# A nanobody against an actinomycete glutathione S-transferase domain protein

Target, a glutathione S-transferase domain protein from Actinomycetes (possibly one domain of a longer chain): MAAHHCELLAHICGEAEWLAAQASSAHTPPSLEEVGFIHLSAPRQVHVPANLLYAGRDDLVLLLVEPGRIEAPIRWEQGVPPAADGSLFPHLYGPLPCAAVRGARPYRPGPDGAFAPLEL

Starting binder, a 118-residue nanobody: QVQLVETGGGLVQPGGSLKLSCAASGSLFDLAALGWYRQAPGKQRELVATMASNDRTNSEDSVKGRFTISRDNAKNTVYLQMNSLKPEDTAVYYCNAIDRERPYISYWGQGTQVTVSS

Here is the predicted structure of the unmutated complex.
Amino acid sequence: MAAHHCELLAHICGEAEWLAAQASSAHTPPSLEEVGFIHLSAPRQVHVPANLLYAGRDDLVLLLVEPGRIEAPIRWEQGVPPAADGSLFPHLYGPLPCAAVRGARPYRPGPDGAFAPLEL
Amino acid sequence: QVQLVETGGGLVQPGGSLKLSCAASGSLFDLAALGWYRQAPGKQRELVATMASNDRTNSEDSVKGRFTISRDNAKNTVYLQMNSLKPEDTAVYYCNAIDRERPYISYWGQGTQVTVSS
Repeated sequence: MAAHHCELLAHICGEAEWLAAQASSAHTPPSLEEVGFIHLSAPRQVHVPANLLYAGRDDLVLLLVEPGRIEAPIRWEQGVPPAADGSLFPHLYGPLPCAAVRGARPYRPGPDGAFAPLEL
Repeated sequence: QVQLVETGGGLVQPGGSLKLSCAASGSLFDLAALGWYRQAPGKQRELVATMASNDRTNSEDSVKGRFTISRDNAKNTVYLQMNSLKPEDTAVYYCNAIDRERPYISYWGQGTQVTVSS
């Protein structure tokens, strides 16, 4: 079914975190041990946590994640903090294998200091 | 671990004003994002106002122009100035903060009741 596209998900992490993940074949950020899951976003959501939590940072990488290549469960749950419109965010309850990452690119604020939505 | 304690709630007539305070047990510089949420009886908790990690503020459409979030770093306190209050603003108001270094850790206060009634 070539016309079927699984929607990609997004993950924000630091440049250093991404380098370490590539060395070990999986991304296991501290959230996985501390709260049990990795924070993901739908592409249209990713700028919201970026602008709220990471304003002024210029060391971020945006990972494009293919959920079909991940064995661990992804649950759509209330975000941290909860989204204004009540939208749920995808939480990955296990490591993010590097093989599931379709792309990685710098994610920097534009000239106005704001992170842009990810449009695919 | 940061503790947040809200004060300043109470009963007010329509058109009145209140200023809520949220005292943090540590420095506000250790927090990435600050927010005020509210929950009316029988409804889900909803966002009211936020202050981003670069101090940019925003208020949701239902309260825009009437509610303003601010902070006092010397007192480690976050505020919500609430003007032109309406009965629809009746709710328990909660302060929220996100840890700067661990932005997956959320801190919540216990809430303070605001009742807008004639």

The site combines a helical stretch of the target around E34, nearby H39, a largely hydrophobic patch from L52 to A55, and a proline-rich loop from V80 to A84. At the start, the binder's CDR1 and CDR2 meet L52, its framework lies against P82 and A84, and CDR3 reaches from the V80 loop across to E34. Both chains are numbered sequentially, without an antibody scheme.

Every structure and outcome here is a computed prediction, untested by experiment. Each variant is built on and compared with the reference, the best design up to that point. Swaps always refer to the binder.

## 1. Y104->R

In CDR3, Y104 rests against target P30, S31, E34, V35 and H39 and hydrogen-bonds to E34. The swap is predicted to be damaging and is dropped. Arginine hydrogen-bonds to target H39 and contacts L53 but leaves the helix, while binder P103 loses target Y54. A flexible, charged chain probably cannot cover this surface as the flat ring does.

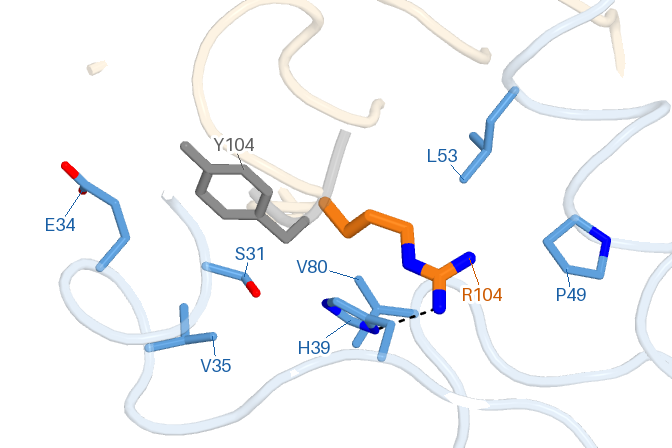
Y104->R near target E34, V35, H39 and L53, with the old side chain gray, the new one orange and target residues blue. The close-ups each come from a single predicted structure, whose polar contacts are dashed; a bond that most other predictions lack is treated as absent in the text.

## 2. N54->D/I105->G

N54 in CDR2 contacts target A55, and I105 in CDR3 only grazes target E34 and V35. The pair is predicted to be tolerated, with no real gain, so the reference stands. The binder docks differently: D54 has no consistent partner, and G105 forms a backbone hydrogen bond with the target's R102. With the pose changed, this says little about either residue's original role.

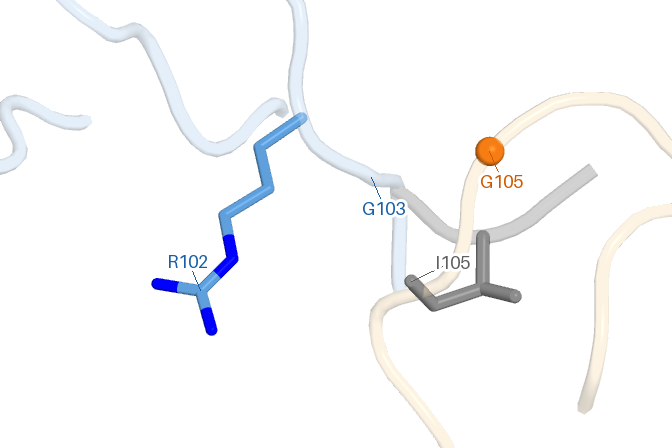
I105->G beside target R102 and G103, with the old binder overlaid on the new pose.

## 3. S53->R/Y104->I

The backbone of S53 in CDR2 hydrogen-bonds to that of target L52, and the residue also bonds to the backbone of A55. Y104 covers the target's E34 helix and H39. This variant underperforms severely in silico and is discarded. It has no reliable docking position. Losing the tyrosine is a plausible cause given variant 1, but the two effects cannot be separated.

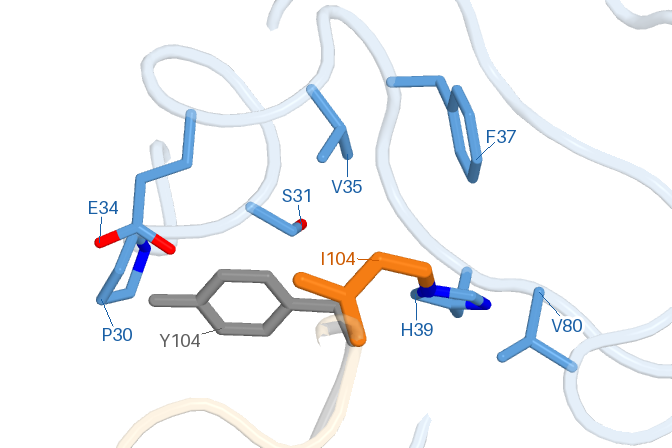
Y104->I with target P30, S31, E34, V35 and H39.

## 4. D55->G/I105->V

D55 in CDR2 has no lasting contact with the target, and I105 just brushes target E34 and V35. Together the swaps are predicted to destabilize the complex greatly, and neither is kept. The binder no longer settles into a dependable pose, which such minor contacts do not explain.

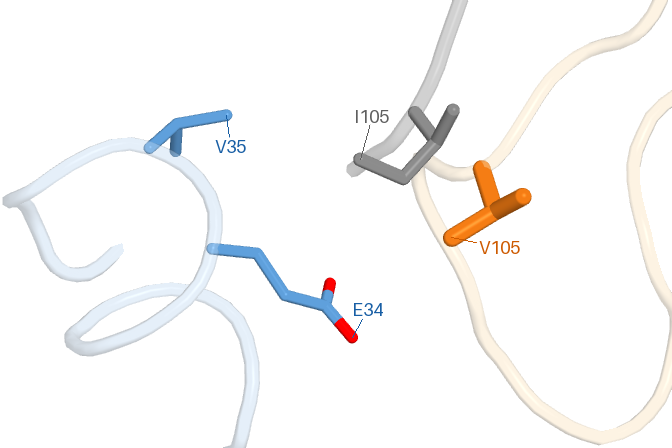
I105->V with target E34 and V35.

## 5. T50->N

T50 in CDR2 makes only marginal contact with target L52. The variant is predicted to bind much more tightly and becomes the reference. N50 now sits against L52, joining binder A33 and A52 around that leucine. Asparagine branches farther from the backbone than threonine, so the gain may come from a better fit of shape despite its polarity.

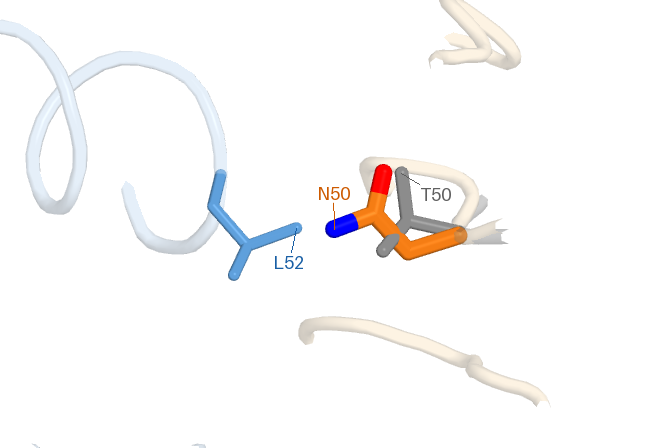
T50->N with target L52.

## 6. P103->I

P103 in CDR3 lies against target Y54. Isoleucine here underperforms in silico, and proline stays. I103 reaches target L53 as well as Y54, so the added contact does not pay. Proline restricts the backbone and may hold the loop in a shape that presents its neighbors, R102 and Y104, to the target.

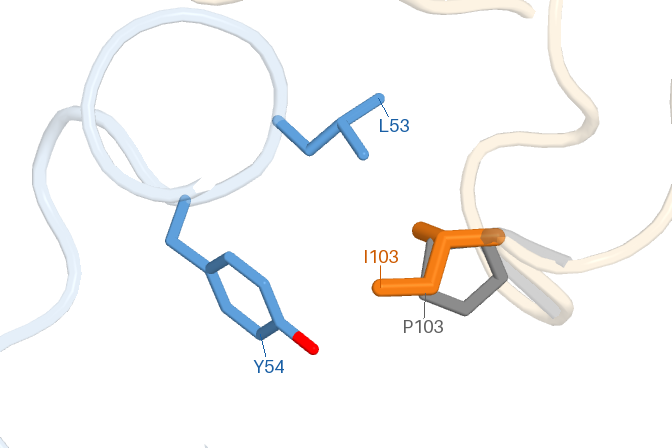
P103->I with target L53 and Y54.

## 7. Y104->H

Y104 spans target P30, S31, E34, V35 and H39, with a hydrogen bond to E34. With histidine, the binder is predicted to bind more weakly, so the reference is unchanged. H104 keeps the same partners and the hydrogen bond, leaving the loss unexplained by contacts alone. Its smaller, more polar ring may fill the space less well.

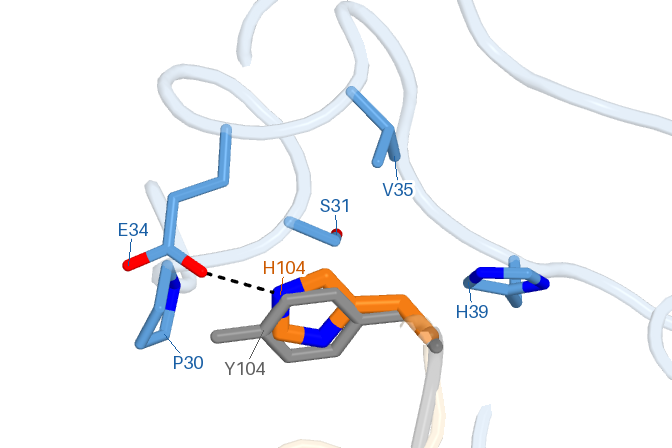
Y104->H with target P30, S31, E34, V35 and H39.

## 8. F29->S/S106->V

F29 in CDR1 has no regular target partner, and S106 in CDR3 is only just in reach of target V80. The pair is predicted to be advantageous, and both swaps carry forward. S29 stays off the interface, while V106 nestles against V80. Binder Y37 gains target P81, binder P103 gains L53, and binder I98 gives up V80. A nonpolar valine suits this hydrophobic loop, though an indirect contribution from S29 remains possible.

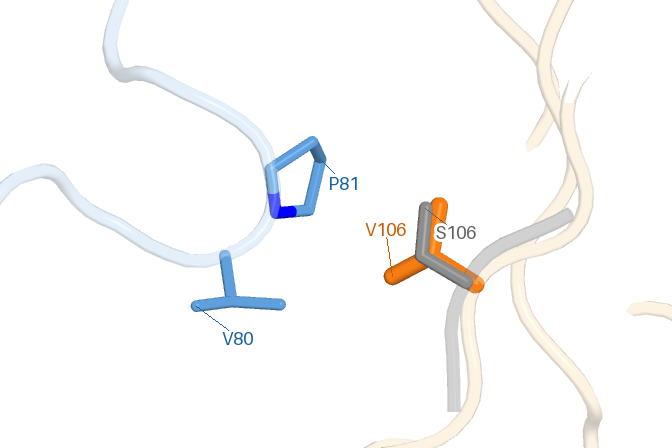
S106->V with target V80 and P81.

## 9. L31->F/D55->G

Neither L31 in CDR1 nor D55 in CDR2 engages the target consistently. The variant performs about level with the reference in silico and is not adopted. F31 and G55 likewise find no partner. Tolerance of G55 here casts suspicion on I105->V in variant 4, although the background sequence differs.

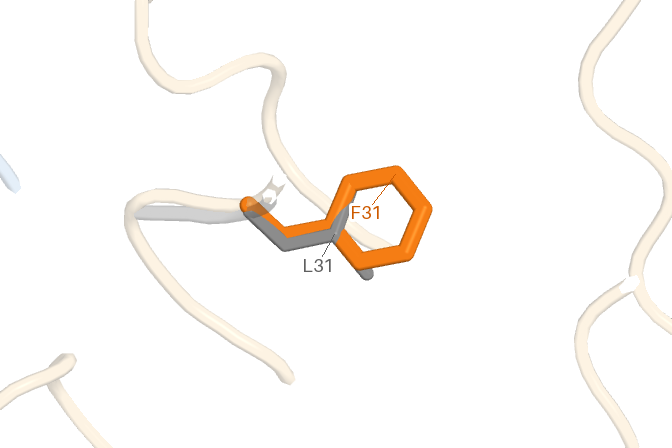
L31->F, with no target residue near enough to be drawn.

## 10. A33->W

A33 in CDR1 sits against target L52. Tryptophan is predicted to be severely damaging and is rejected. No trustworthy pose emerges. The likely reason is crowding, since a large indole must fit where a methyl group already meets the target.

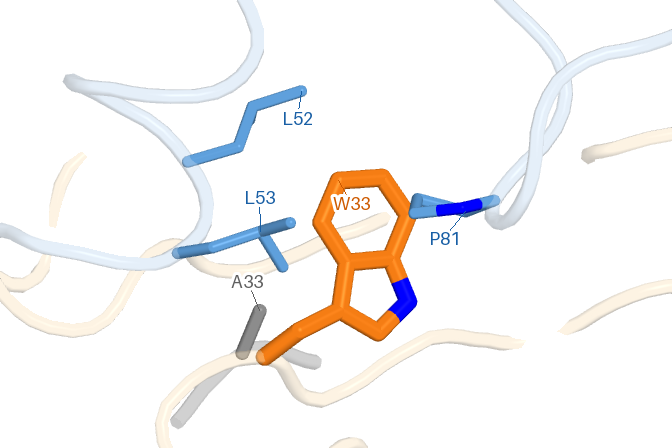
A33->W with target L52, L53 and P81.

## 11. S53->Y

In the current reference, S53 has only a faint contact with target A55. The swap is predicted to be tolerated without improving on the reference, so serine remains. Y53 touches A55 just as lightly, and binder I98 picks up target L52. This position apparently has room for a large side chain, making bulk at 53 an unlikely explanation for variant 3.

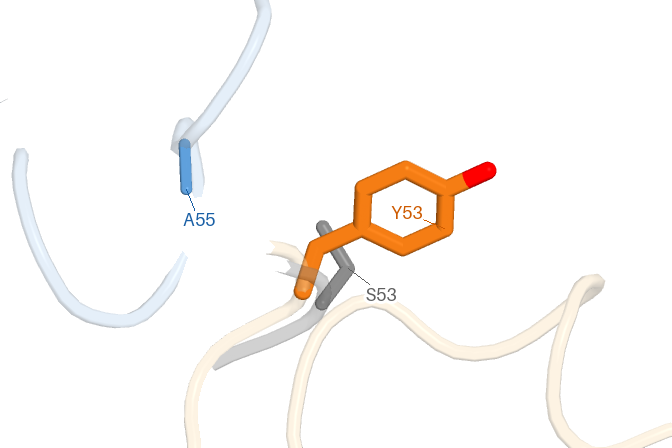
S53->Y with target A55.

## 12. R102->K/Y104->R

Binder R102 forms a salt bridge with target E34, and Y104 hydrogen-bonds to the same glutamate while covering the surrounding surface. The double swap is predicted to bind far more weakly and is dropped. K102 holds no stable contact. R104 turns to target H39 and L53, hydrogen-bonding to H39 and the backbone of V80. Binder I105 moves onto E34, but binder Y37, P103 and V106 lose target P81, L53 and V80, respectively. Both polar links to E34 are gone despite the added positive charge, suggesting that geometry matters here.

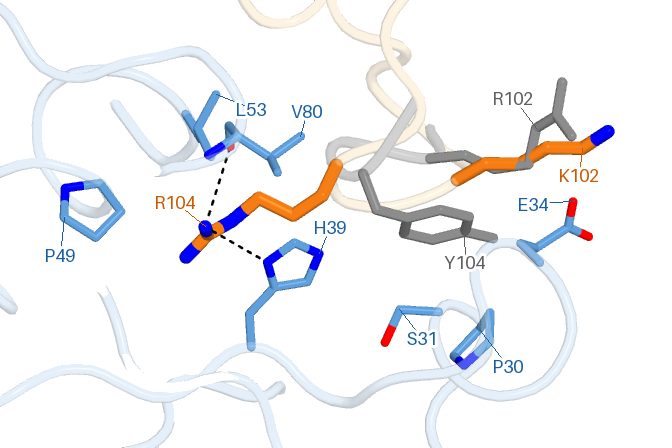
R102->K/Y104->R with target E34, H39, L53 and V80.

## 13. A52->V

Binder A52 in CDR2 contacts target L52. This small enlargement is predicted to destabilize the complex sharply, and alanine is retained. V52 still meets L52, but binder N50 loses that leucine, binder A32 loses target L53, and binder Y37 loses its hydrogen bond to the backbone of target P82. The branched side chain probably wedges apart a closely fitted interface.

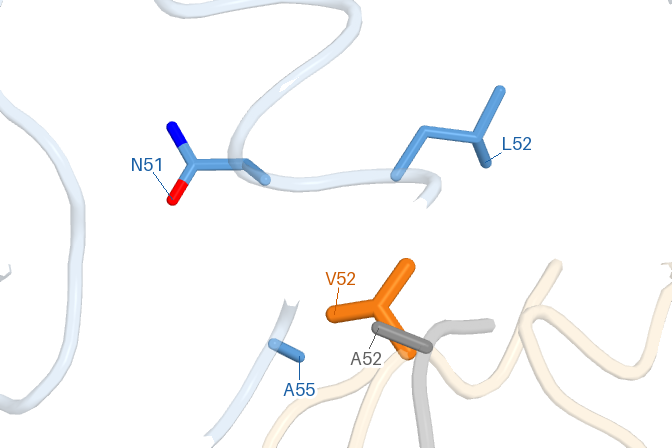
A52->V with target N51, L52 and A55.

## 14. A33->L/Y104->F

A33 touches target L52, while Y104 lies along the target's E34 helix and bonds to the glutamate. The variant underperforms by a wide margin in silico and is set aside. The pose shifts, with L33 reaching target L52, L53 and P81, and F104 leaving the helix for H39, L53 and V80. New contacts arise at binder S53, I98 and I105, but binder Y37 loses target P81 and P82 entirely. Crowding at 33 and the missing hydroxyl at 104 could each contribute.

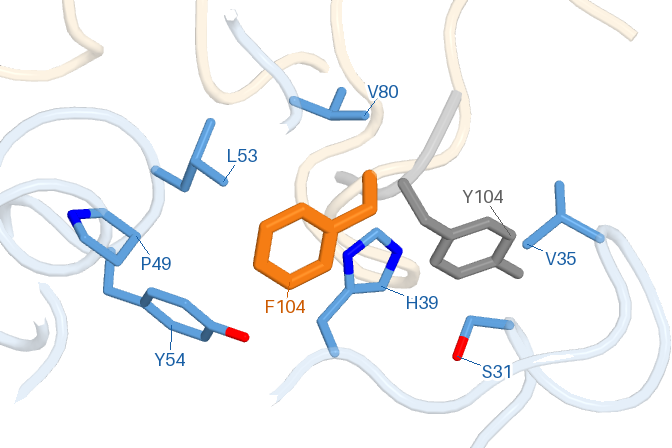
Y104->F with target V35, H39, L53 and V80.

## 15. I98->Y/V106->Y

In CDR3, I98 contacts target L53 and P81, and V106 contacts target V80. The two tyrosines are predicted to be highly damaging and are not kept. Y98 meets L53 and V80, whereas Y106 finds no lasting partner. Binder Y104 and I105 gain contacts, but binder P103 loses target L53, and binder Y37 loses P81 and its hydrogen bond to P82. One or both rings seem too bulky for the fit against the proline-rich loop.

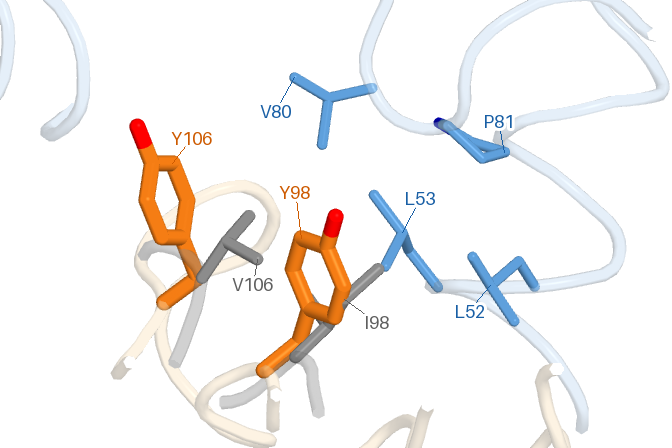
I98->Y/V106->Y with target L52, L53, V80 and P81.

## 16. L31->F/N96->I

L31 has no consistent target contact, and N96, at the base of CDR3, skims target P81. This pair is predicted to stabilize the complex and becomes the reference. F31 remains without a partner, while I96 packs against P81, giving the proline ring a nonpolar neighbor in place of an amide. Since L31->F brought no gain as part of variant 9, I96 is the likelier contributor, though it is not tested alone.

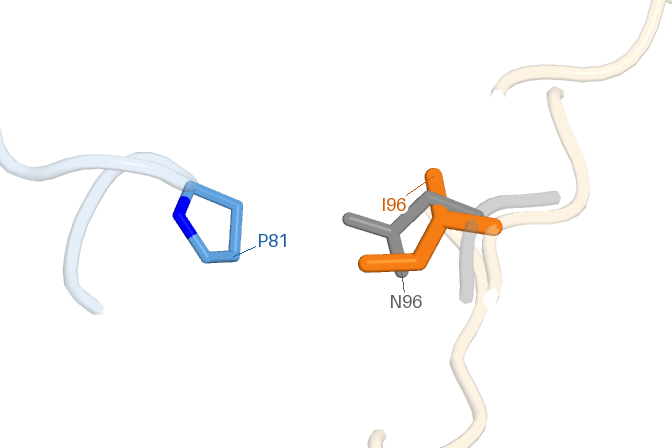
N96->I with target P81.

## 17. P103->F

P103 now lies against both L53 and Y54 of the target. Phenylalanine is predicted to bind more weakly, so proline stays. F103 keeps both partners, and the contacts do not account for the decline. As in variant 6, a larger hydrophobic residue is no substitute, which fits a role for proline in shaping the loop.

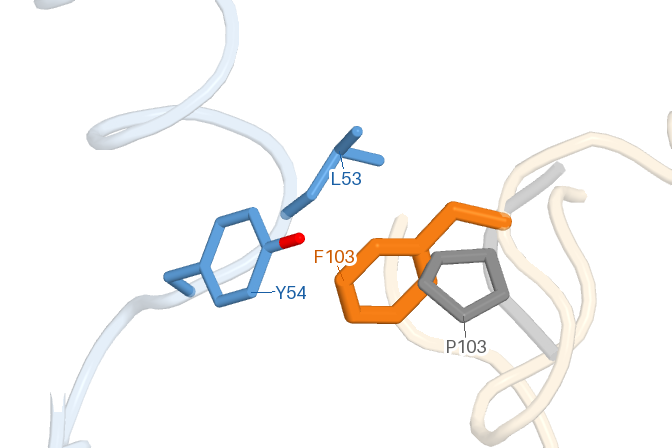
P103->F with target L53 and Y54.

## 18. R102->Y

Binder R102 pairs its positive charge with target E34. The tyrosine variant underperforms in silico and is not adopted. Y102 has no persistent contact, binder Y104 loses its hydrogen bond to E34, and binder V106 loses a contact with target P81. The salt bridge probably helps position the rest of CDR3 as well as supplying its own attraction.

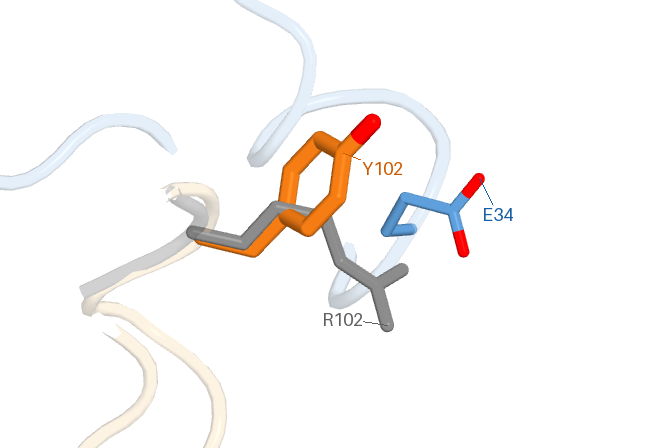
R102->Y with target E34.

## The final design

The best design is variant 16, carrying F29->S/L31->F/T50->N/N96->I/S106->V. It strongly outperforms the start in silico, and its interface is predicted with confidence. That interface also includes a hydrogen bond from binder R56 to the backbone of target D112.

Final sequence: QVQLVETGGGLVQPGGSLKLSCAASGSLSDFAALGWYRQAPGKQRELVANMASNDRTNSEDSVKGRFTISRDNAKNTVYLQMNSLKPEDTAVYYCIAIDRERPYIVYWGQGTQVTVSS

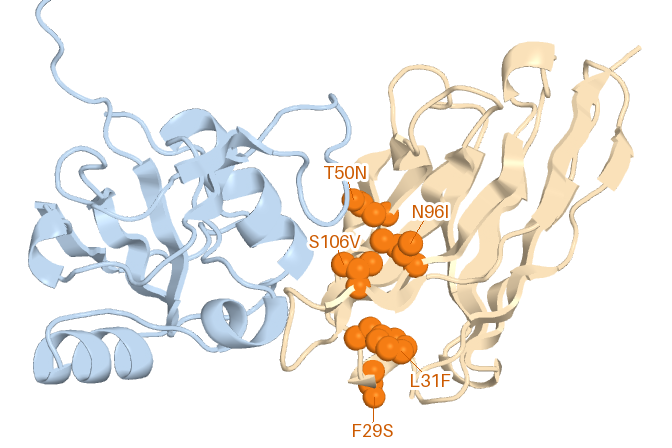
The final complex, with the target pale blue, the binder pale orange and side chains that differ from the start as orange spheres.

## What this target wants from a binder

Around target L52, the predictions favor a close fit: alanine at binder positions 33 and 52, and asparagine at 50, the only swap that brings a large gain alone. Along target V80, P81 and P82, they favor aliphatic side chains at binder 96, 98 and 106, although the evidence comes from paired swaps. Framework Y37 is never swapped, but its hydrogen bond to the P82 backbone disappears in several of the poorest variants.

From the target's E34 helix across to Y54, the predictions favor the binder's R102, P103 and Y104. Arginine supplies the salt bridge, proline probably sets the loop shape, and tyrosine combines a broad ring with a hydrogen bond to E34. Every variant that alters any of them fares worse.

The changes to avoid, by these predictions, are extra bulk at 33 or 52, tyrosines together at 98 and 106, and seemingly conservative replacements within 102 to 104. Positions 31 and 53 appear more permissive. New contacts alone are a poor guide, since several variants gain them while disturbing the existing fit.